# A nanobody against a 4Fe-4S Mo/W bis-MGD-type domain-containing protein

How can a binder cover a surface where greasy side chains lie among charges and exposed backbone? Burying hydrocarbon releases water, but every polar group buried with it needs a new partner. That is the problem at this site on a 4Fe-4S Mo/W bis-MGD-type domain-containing protein from Synergistota. All structures and binding changes here are computed predictions, not experimental observations.

Target sequence, possibly a single domain: MIEKEFTCVVCPNGCSIKVGYEEGTPPKLISAEGARCPRGKSWAKQEIENPMRTFSSSVIVSGGDFLEASVRLTKPIPLAKIFEVMAEIKKIRLAAPLAIGDVVLANPAGTETEVIVTRNVPVKRQAL

Starting nanobody: QVQLQESGGGLVQAGSSLRLACAATGSIRGLSTMGWYRQAPGKQRGMVAIIEIIGRTEYADSVKGRFTISRDNAKNTVYLQMNSLKPEDTATYYCHAERRRYRDGYIERDDYWGQGTQVTVSS

Computed backbone of the complex, before any changes:
Amino acid sequence: MIEKEFTCVVCPNGCSIKVGYEEGTPPKLISAEGARCPRGKSWAKQEIENPMRTFSSSVIVSGGDFLEASVRLTKPIPLAKIFEVMAEIKKIRLAAPLAIGDVVLANPAGTETEVIVTRNVPVKRQAL
Amino acid sequence: QVQLQESGGGLVQAGSSLRLACAATGSIRGLSTMGWYRQAPGKQRGMVAIIEIIGRTEYADSVKGRFTISRDNAKNTVYLQMNSLKPEDTATYYCHAERRRYRDGYIERDDYWGQGTQVTVSS
């Protein structure tokens, strides 16, 4: 049994949670001590057994006022899938214009999330 | 509004090749998936091939190994290379594009269709 300590981030209390777990694929939570409520225990279980992450990135844009557009995931994905999803995002090449909320990739690496644009990129205007 | 313009259809003999092209113009923002569908007389419109912006593809079983879809994102143009054509491939071929937009926690979808281009394969 392996032990680890987390600071719970579910609420402002910031409980110190000591977890015991077994290594595996996936790891198995055995105990969680120091959580003051069921939410802290549930959070620790998720963090050990199937940690989820989100991130922001950028994609290359042609013909726009900017050379890149910022993007984010709509939902967290398994930590184990992060690099595979990042690799798919880096393949994206878009033409302006782009608007906030445009979905540019669905279900990357078999995850049930979407990659959306978070910055408007208008078509490049000639100087007036 | 998105306009899809197909080209490259025609009449050919069995065993020949054709290349279809579809150019998207207008408000082309957010077109994530493009593809080709076909409809023969008396049949329902069916998927032939689709391609995502990152190049992932899907094909109908009846065309695997003979047809190849490709995409030029800078030109917003999708191509269908059709090799080893059979009389069964005779149909009107329609370009399709899908826009998806995330809004208020859900995905809005819009579908756009071209006018179609006729492909006729004689025996």
């Amino acid at each position: 049994m392996i032990e680890k300590e987390f600071t719970c981030v579910v609420c402002p209390n910031g409980c110190s949670i000591k977890v015991g777990y077994e290594e595996g694929t996936p790891p198995k939570l055995i105990s969680a001590e120091g959580a003051r409520c069921p939410r802290g225990k549930s959070w620790a279980k998720q963090e050990i057994e199937n940690p989820m992450r989100t991130f922001s990135s950028s994609v290359i844009v042609s013909g726009g006022d900017f050379l890149e557009a910022s993007v984010r995931l709509t939902k967290p994905i398994p930590l184990a899938k992060i690099f595979e999803v990042m690799a798919e995002i880096k393949k994206i090449r878009l033409a302006a214009p782009l608007a906030i909320g445009d979905v540019v990739l669905a279900n990357p690496a078999g995850t049930e999330t979407e990659v959306i644009v978070t910055r408007n990129v208008p078509v490049k205007r000639q100087a007036l | 509004q998105v306009q899809l313009q197909e080209s490259g259809g025609g009449l050919v003999q069995a065993g020949s090749s054709l290349r279809l092209a579809c150019a998207a113009t207008g408000s082309i923002r957010g077109l994530s998936t493009m593809g080709w569908y076909r409809q023969a007389p008396g049949k329902q419109r069916g998927m032939v091939a689709i391609i995502e912006i990152i190049g992932r593809t899907e094909y109908a079983d009846s065309v695997k190994g003979r047809f190849t879809i490709s995409r030029d994102n800078a030109k917003n143009t999708v191509y269908l290379q059709m090799n080893s054509l059979k009389p069964e491939d005779t149909a009107t071929y329609y370009c399709h594009a899908e826009r998806r937009r995330y809004r208020d926690g859900y995905i809005e979808r819009d579908d756009y269709w071209g006018q179609g281009t006729q492909v006729t394969v004689s025996s």

Numbering is sequential along each chain, with no antibody scheme. The binder's three variable loops, CDR1 to CDR3, meet a stretch of target helix, loop and strand running roughly from E88 to I116. Each variant is compared with the parent, the best design so far.

## R101->H/Y102->T

What follows from R101->H/Y102->T in CDR3? The predicted effect is negative. In the parent, binder R101 only grazes the target, whereas Y102 lies against target T74, G101 and I116 and shares a backbone hydrogen bond with G101. Threonine may cover less of that patch, but no reliable pose emerges to check.

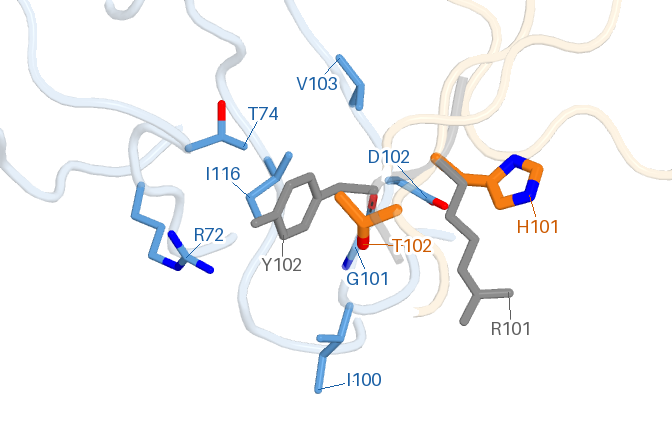
R101->H/Y102->T near target T74, G101 and I116, with old side chains gray, new ones orange and target residues blue. Throughout, dashed lines are the polar contacts of just the one model drawn; a bond that most other predictions lack is treated as absent in the text.

## I53->T/R100->Y/Y102->V

How does I53->T/R100->Y/Y102->V fare? The modelled interface deteriorates sharply. The changes affect CDR2's I53, which rests on target L94, and CDR3's R100, which pairs its backbone with target V103, as well as Y102. With the pose uncertain, the blame cannot be divided.

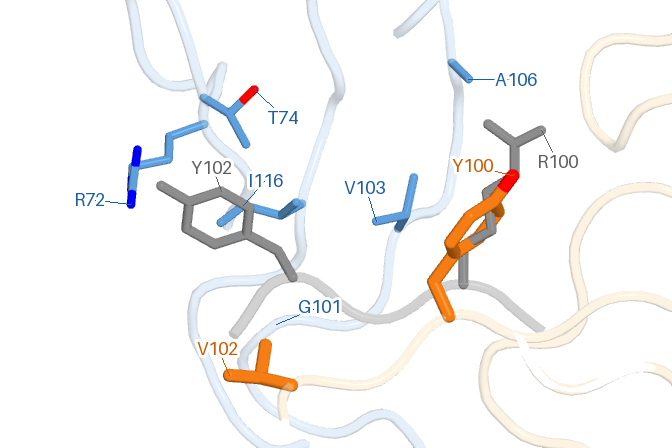
R100->Y/Y102->V near target T74, V103 and I116, overlaid on the parent's pose.

## E52->W/Y102->E

And E52->W/Y102->E? It is disfavored by the calculation. In CDR2, W52 turns a glancing contact with target L105 and A106 into packing. Binder E102 keeps the backbone bond and forms a salt bridge with target R72, but leaves T74. CDR1's R29 also loses packing on target L98, A99 and D102. The losses apparently outweigh the gains.

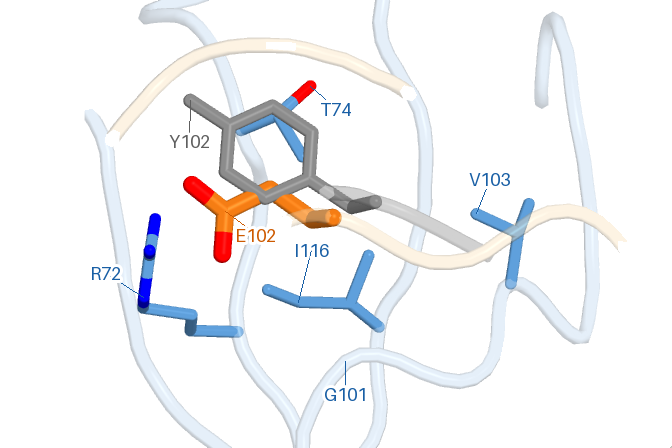
Y102->E beside target R72, T74, G101 and I116.

## G30->H/I53->V/E98->L

What does G30->H/I53->V/E98->L do? The modelled interface improves, and this variant becomes the parent. Glycine offers no side chain, whereas CDR1's H30 nestles against target L98, D102 and V104 and hydrogen-bonds to the V103 backbone. Binder V53 still meets target L94, and binder L98 makes no steady contact.

Although binder R29 loses packing, R99 gains a salt bridge with target D102, and binder R101 bonds to the target's I100 backbone. Filling the space at position 30 plausibly helps, but no change is isolated.

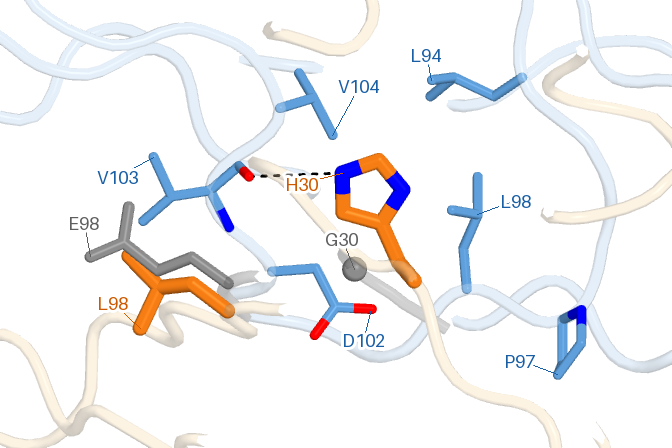
G30->H/E98->L with target L98, D102, V103 and V104.

## V53->P/R100->H

Does V53->P/R100->H help? The predicted effect is strongly negative, with no dependable pose. The parent's V53 touches target L94, and its R100 pairs with target V103. Proline may distort CDR2, though histidine's share is unknown.

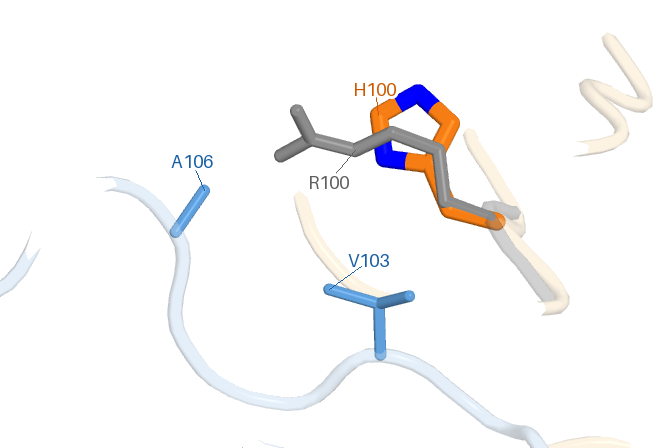
R100->H near target V103 and A106.

## E52->D/R103->I

What about E52->D/R103->I? It is favored by the calculation and becomes the parent. Binder position 52 still only brushes target L105, and CDR3's position 103 stays free of steady contact. Elsewhere, binder I54 gains packing on the target's helical E88 and K91, framework N73 bonds to the target's R93 backbone, and binder V53 eases off target L94. The benefit seems indirect, perhaps from reseated loops.

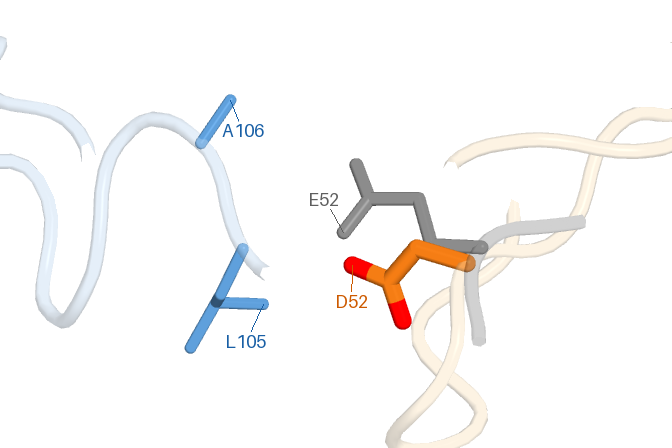
E52->D near target L105 and A106.

## R100->D/Y102->W

Is R100->D/Y102->W an advance? The modelled interface deteriorates badly. The pose shifts, neither new residue holds the target, and the backbone bonds to target I100, G101 and V103 disappear. Aspartate may suit this acidic neighborhood poorly, or tryptophan may not fit.

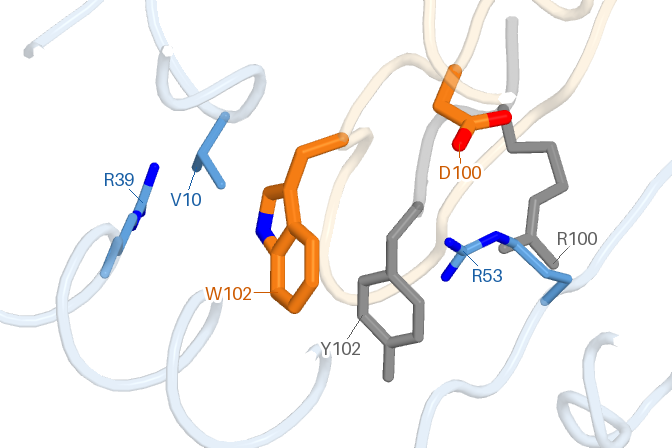
R100->D/Y102->W with target V10, R39 and R53, the parent overlaid on the new pose.

## V53->M/R56->Y/I107->W

How does V53->M/R56->Y/I107->W compare? It is heavily disfavored by the calculation, and its pose is unresolved. The parent's V53 and I107 make only light contact, but CDR2's R56 forms a salt bridge with target E88 and bonds to the backbone of A106 and N107. Tyrosine cannot reproduce that charged network, making it a likely culprit.

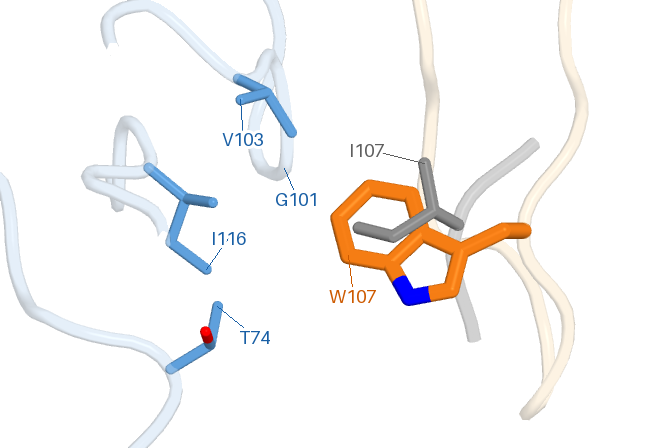
I107->W near target T74, V103 and I116, overlaid on the parent's pose.

## H30->L/R101->I

What comes of H30->L/R101->I? The predicted effect is neutral, and the parent stays. Binder L30 covers target L98, D102 and V104 as histidine does, suggesting that filling space matters more there than polarity. Binder I101 gives up the bond to target I100, while D52 and V53 gain packing that may compensate.

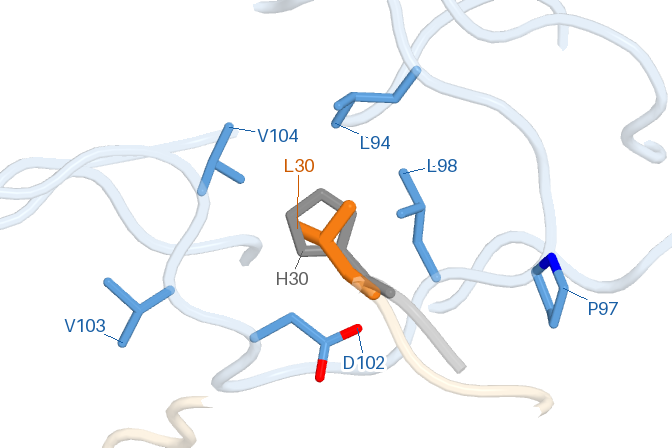
H30->L beside target L98, D102 and V104.

## I54->T/R100->M/R101->S

Where does I54->T/R100->M/R101->S lead? The modelled interface deteriorates. Binder I54 spans target E88, K91, I92 and L105, but the smaller, more polar threonine retains only I92. Binder M100 preserves the pairing with target V103, and S101 loses the bond to target I100. Since the previous variant tolerates losing that bond, position 54 is the likelier cause.

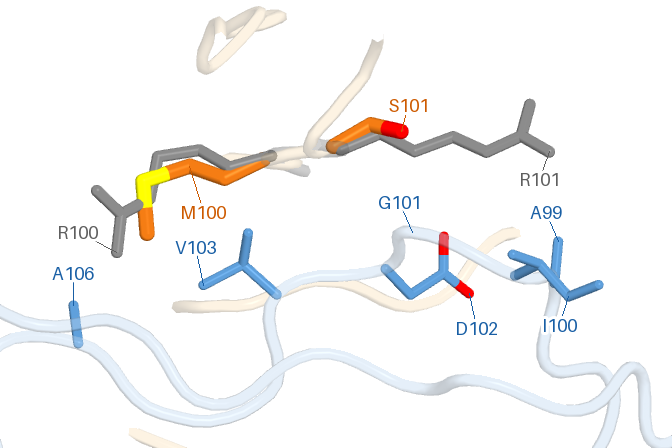
R100->M/R101->S along target I100, G101, D102 and V103.

## R100->S/R101->Y

What happens with R100->S/R101->Y? The calculation has no real preference, so the parent remains. Even small S100 keeps the backbone bond and packing with target V103. Binder Y101 merely skims target G101 to V103, while CDR1's S32 gains a bond to the V103 backbone. Neither arginine appears essential.

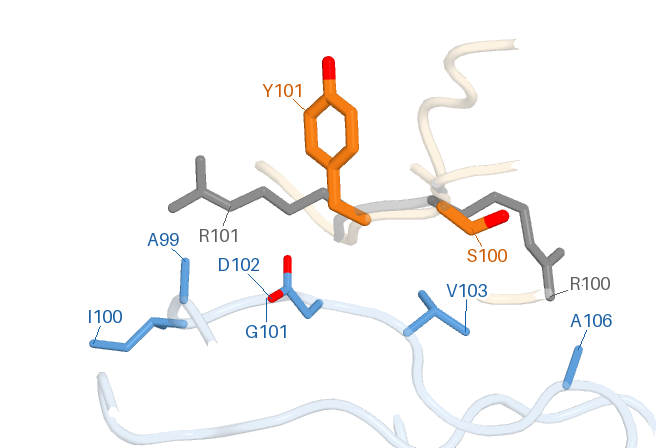
R100->S/R101->Y along target I100, G101, D102 and V103.

## I28->E/R56->L

How is I28->E/R56->L judged? The predicted effect is severely negative. The binder adopts another pose, in which CDR1's E28, replacing a residue that grazes target P97, pairs with target K75 but sits near the like charge of E112. Binder L56 has no steady contact. Leucine offers neither charge nor side-chain hydrogen bonds, again implicating the loss of R56.

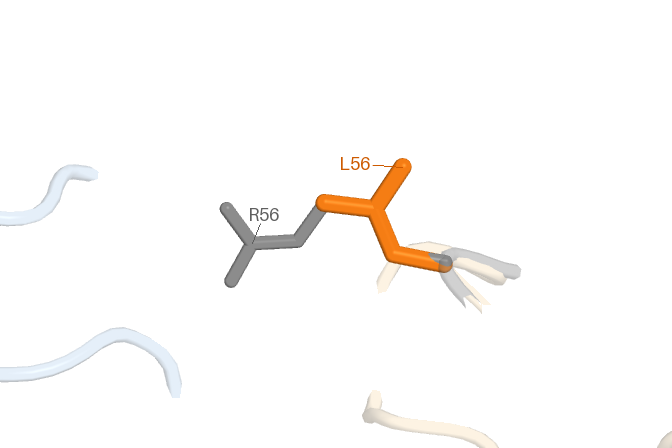
R56->L with the parent overlaid on the new pose and no target residue near enough to draw.

## I54->W/R100->Y

Does I54->W/R100->Y pay off? The modelled interface deteriorates greatly, leaving no trustworthy pose. Tryptophan may be too bulky for isoleucine's seat between the target's helix and L105, although the change at binder position 100, opposite target V103, could contribute.

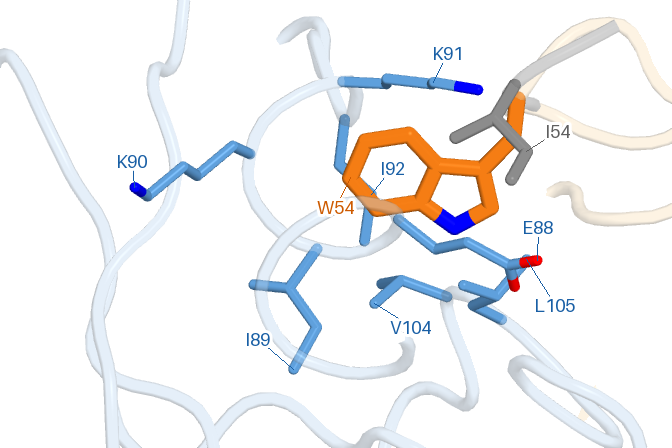
I54->W near target E88, K91, I92 and L105, overlaid on the parent's pose.

## S32->R/D52->G/V53->I

What results from S32->R/D52->G/V53->I? It is strongly disfavored by the calculation. All three parent residues touch lightly, around target V103, V104 and L105. Arginine might crowd this nonpolar surface and glycine might loosen CDR2, but without a credible pose the contacts offer no explanation.

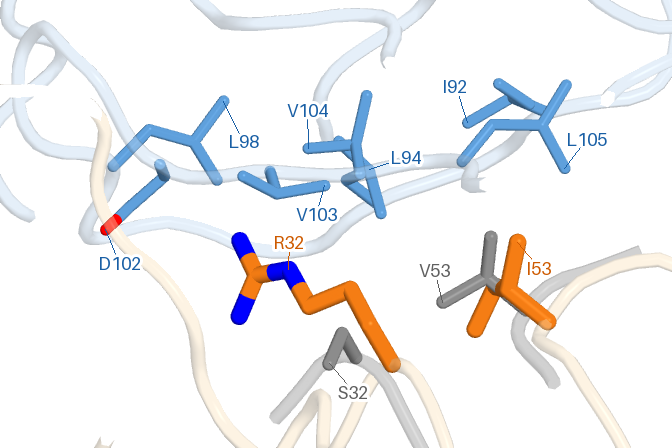
S32->R/V53->I near target L94, V103, V104 and L105.

## R100->W/I107->Y

And R100->W/I107->Y in CDR3? The modelled interface is about level with the parent, which stays. Binder W100 keeps the pairing with target V103 and reaches A106 and E114. Binder Y107 hydrogen-bonds to target K75 and E114, while Y102 loses packing on target G101. The added contacts bring no net predicted gain, perhaps because those charged groups are equally well served by water.

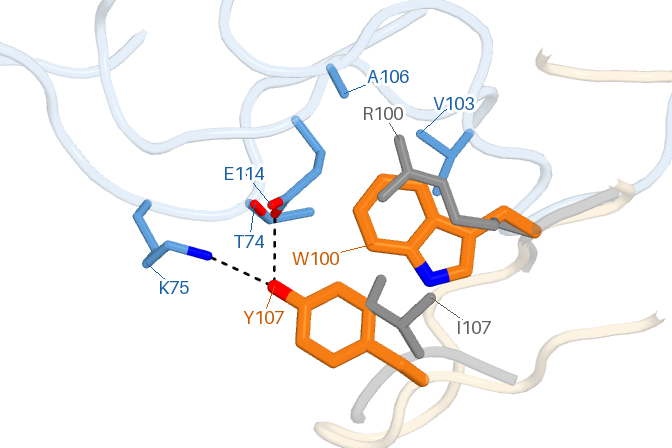
R100->W/I107->Y with target K75, V103, A106 and E114.

## R100->Y/Y102->N

How does R100->Y/Y102->N turn out? The predicted effect is negligible, and the parent is kept. Both backbone bonds, to target V103 and G101, survive. Binder N102 gives up the ring's packing, but both new side chains hydrogen-bond to target E114, and binder R101 forms a salt bridge with target D102. The ring thus seems replaceable when other contacts compensate, and Y100 alone is unlikely to explain the earlier setbacks.

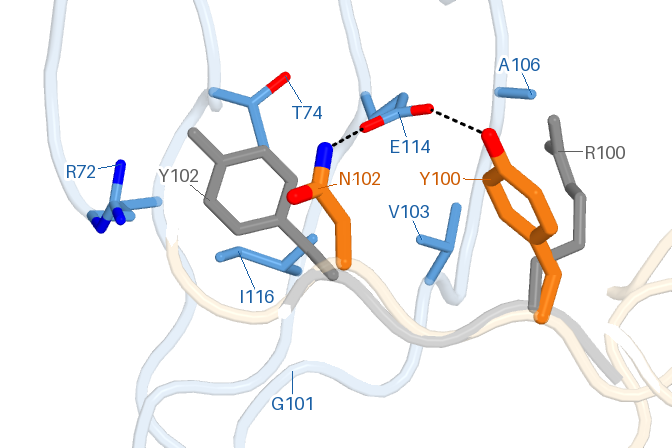
R100->Y/Y102->N with target G101, V103, E114 and I116.

## R56->A/Y102->F

What does R56->A/Y102->F bring? The predicted effect is large and negative, and no pose is convincing. Phenylalanine drops only a hydroxyl from the ring facing target T74 and I116, whereas alanine removes the whole group that binds target E88, A106 and N107. The loss of R56 is the more probable cause.

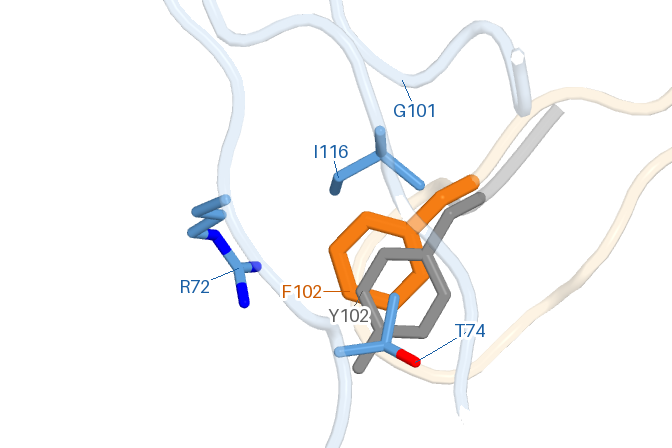
Y102->F near target T74, G101 and I116, overlaid on the parent's pose.

## The resulting design

The best design carries G30->H/E52->D/I53->V/E98->L/R103->I. It is strongly favored over the start by the calculation, and its predicted interface is moderately confident.

Final sequence: QVQLQESGGGLVQAGSSLRLACAATGSIRHLSTMGWYRQAPGKQRGMVAIIDVIGRTEYADSVKGRFTISRDNAKNTVYLQMNSLKPEDTATYYCHALRRRYIDGYIERDDYWGQGTQVTVSS

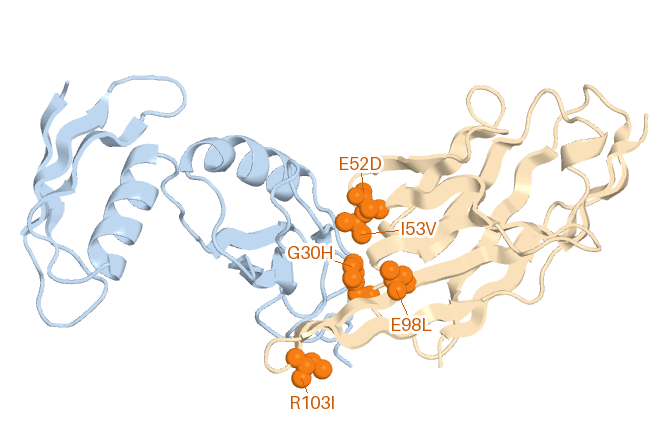
The final complex, with the target pale blue, the binder pale orange and changed side chains as orange spheres.

## What this target wants

The predictions favor arginine at binder position 56, serving target E88 and the backbone of A106 and N107. Every variant replacing it fares much worse, though each carries other changes. They also favor a medium-sized hydrophobic residue at binder position 54, against target I92, L105 and the helix, and histidine or leucine at position 30, against target L98, D102 and V104.

In CDR3, the calculation favors keeping the backbone of positions 100 and 102 paired with target V103 and G101, supported by binder R99's salt bridge to target D102. Position 100 accepts serine, tyrosine or tryptophan in suitable combinations, and position 101 is also permissive. Tyrosine is the safest choice at 102, with asparagine tolerated alongside Y100.

The predictions argue against removing R56 or putting threonine or tryptophan at 54. Proline at 53, aspartate or histidine at 100 and arginine at 32 are also suspect, although none is tested alone.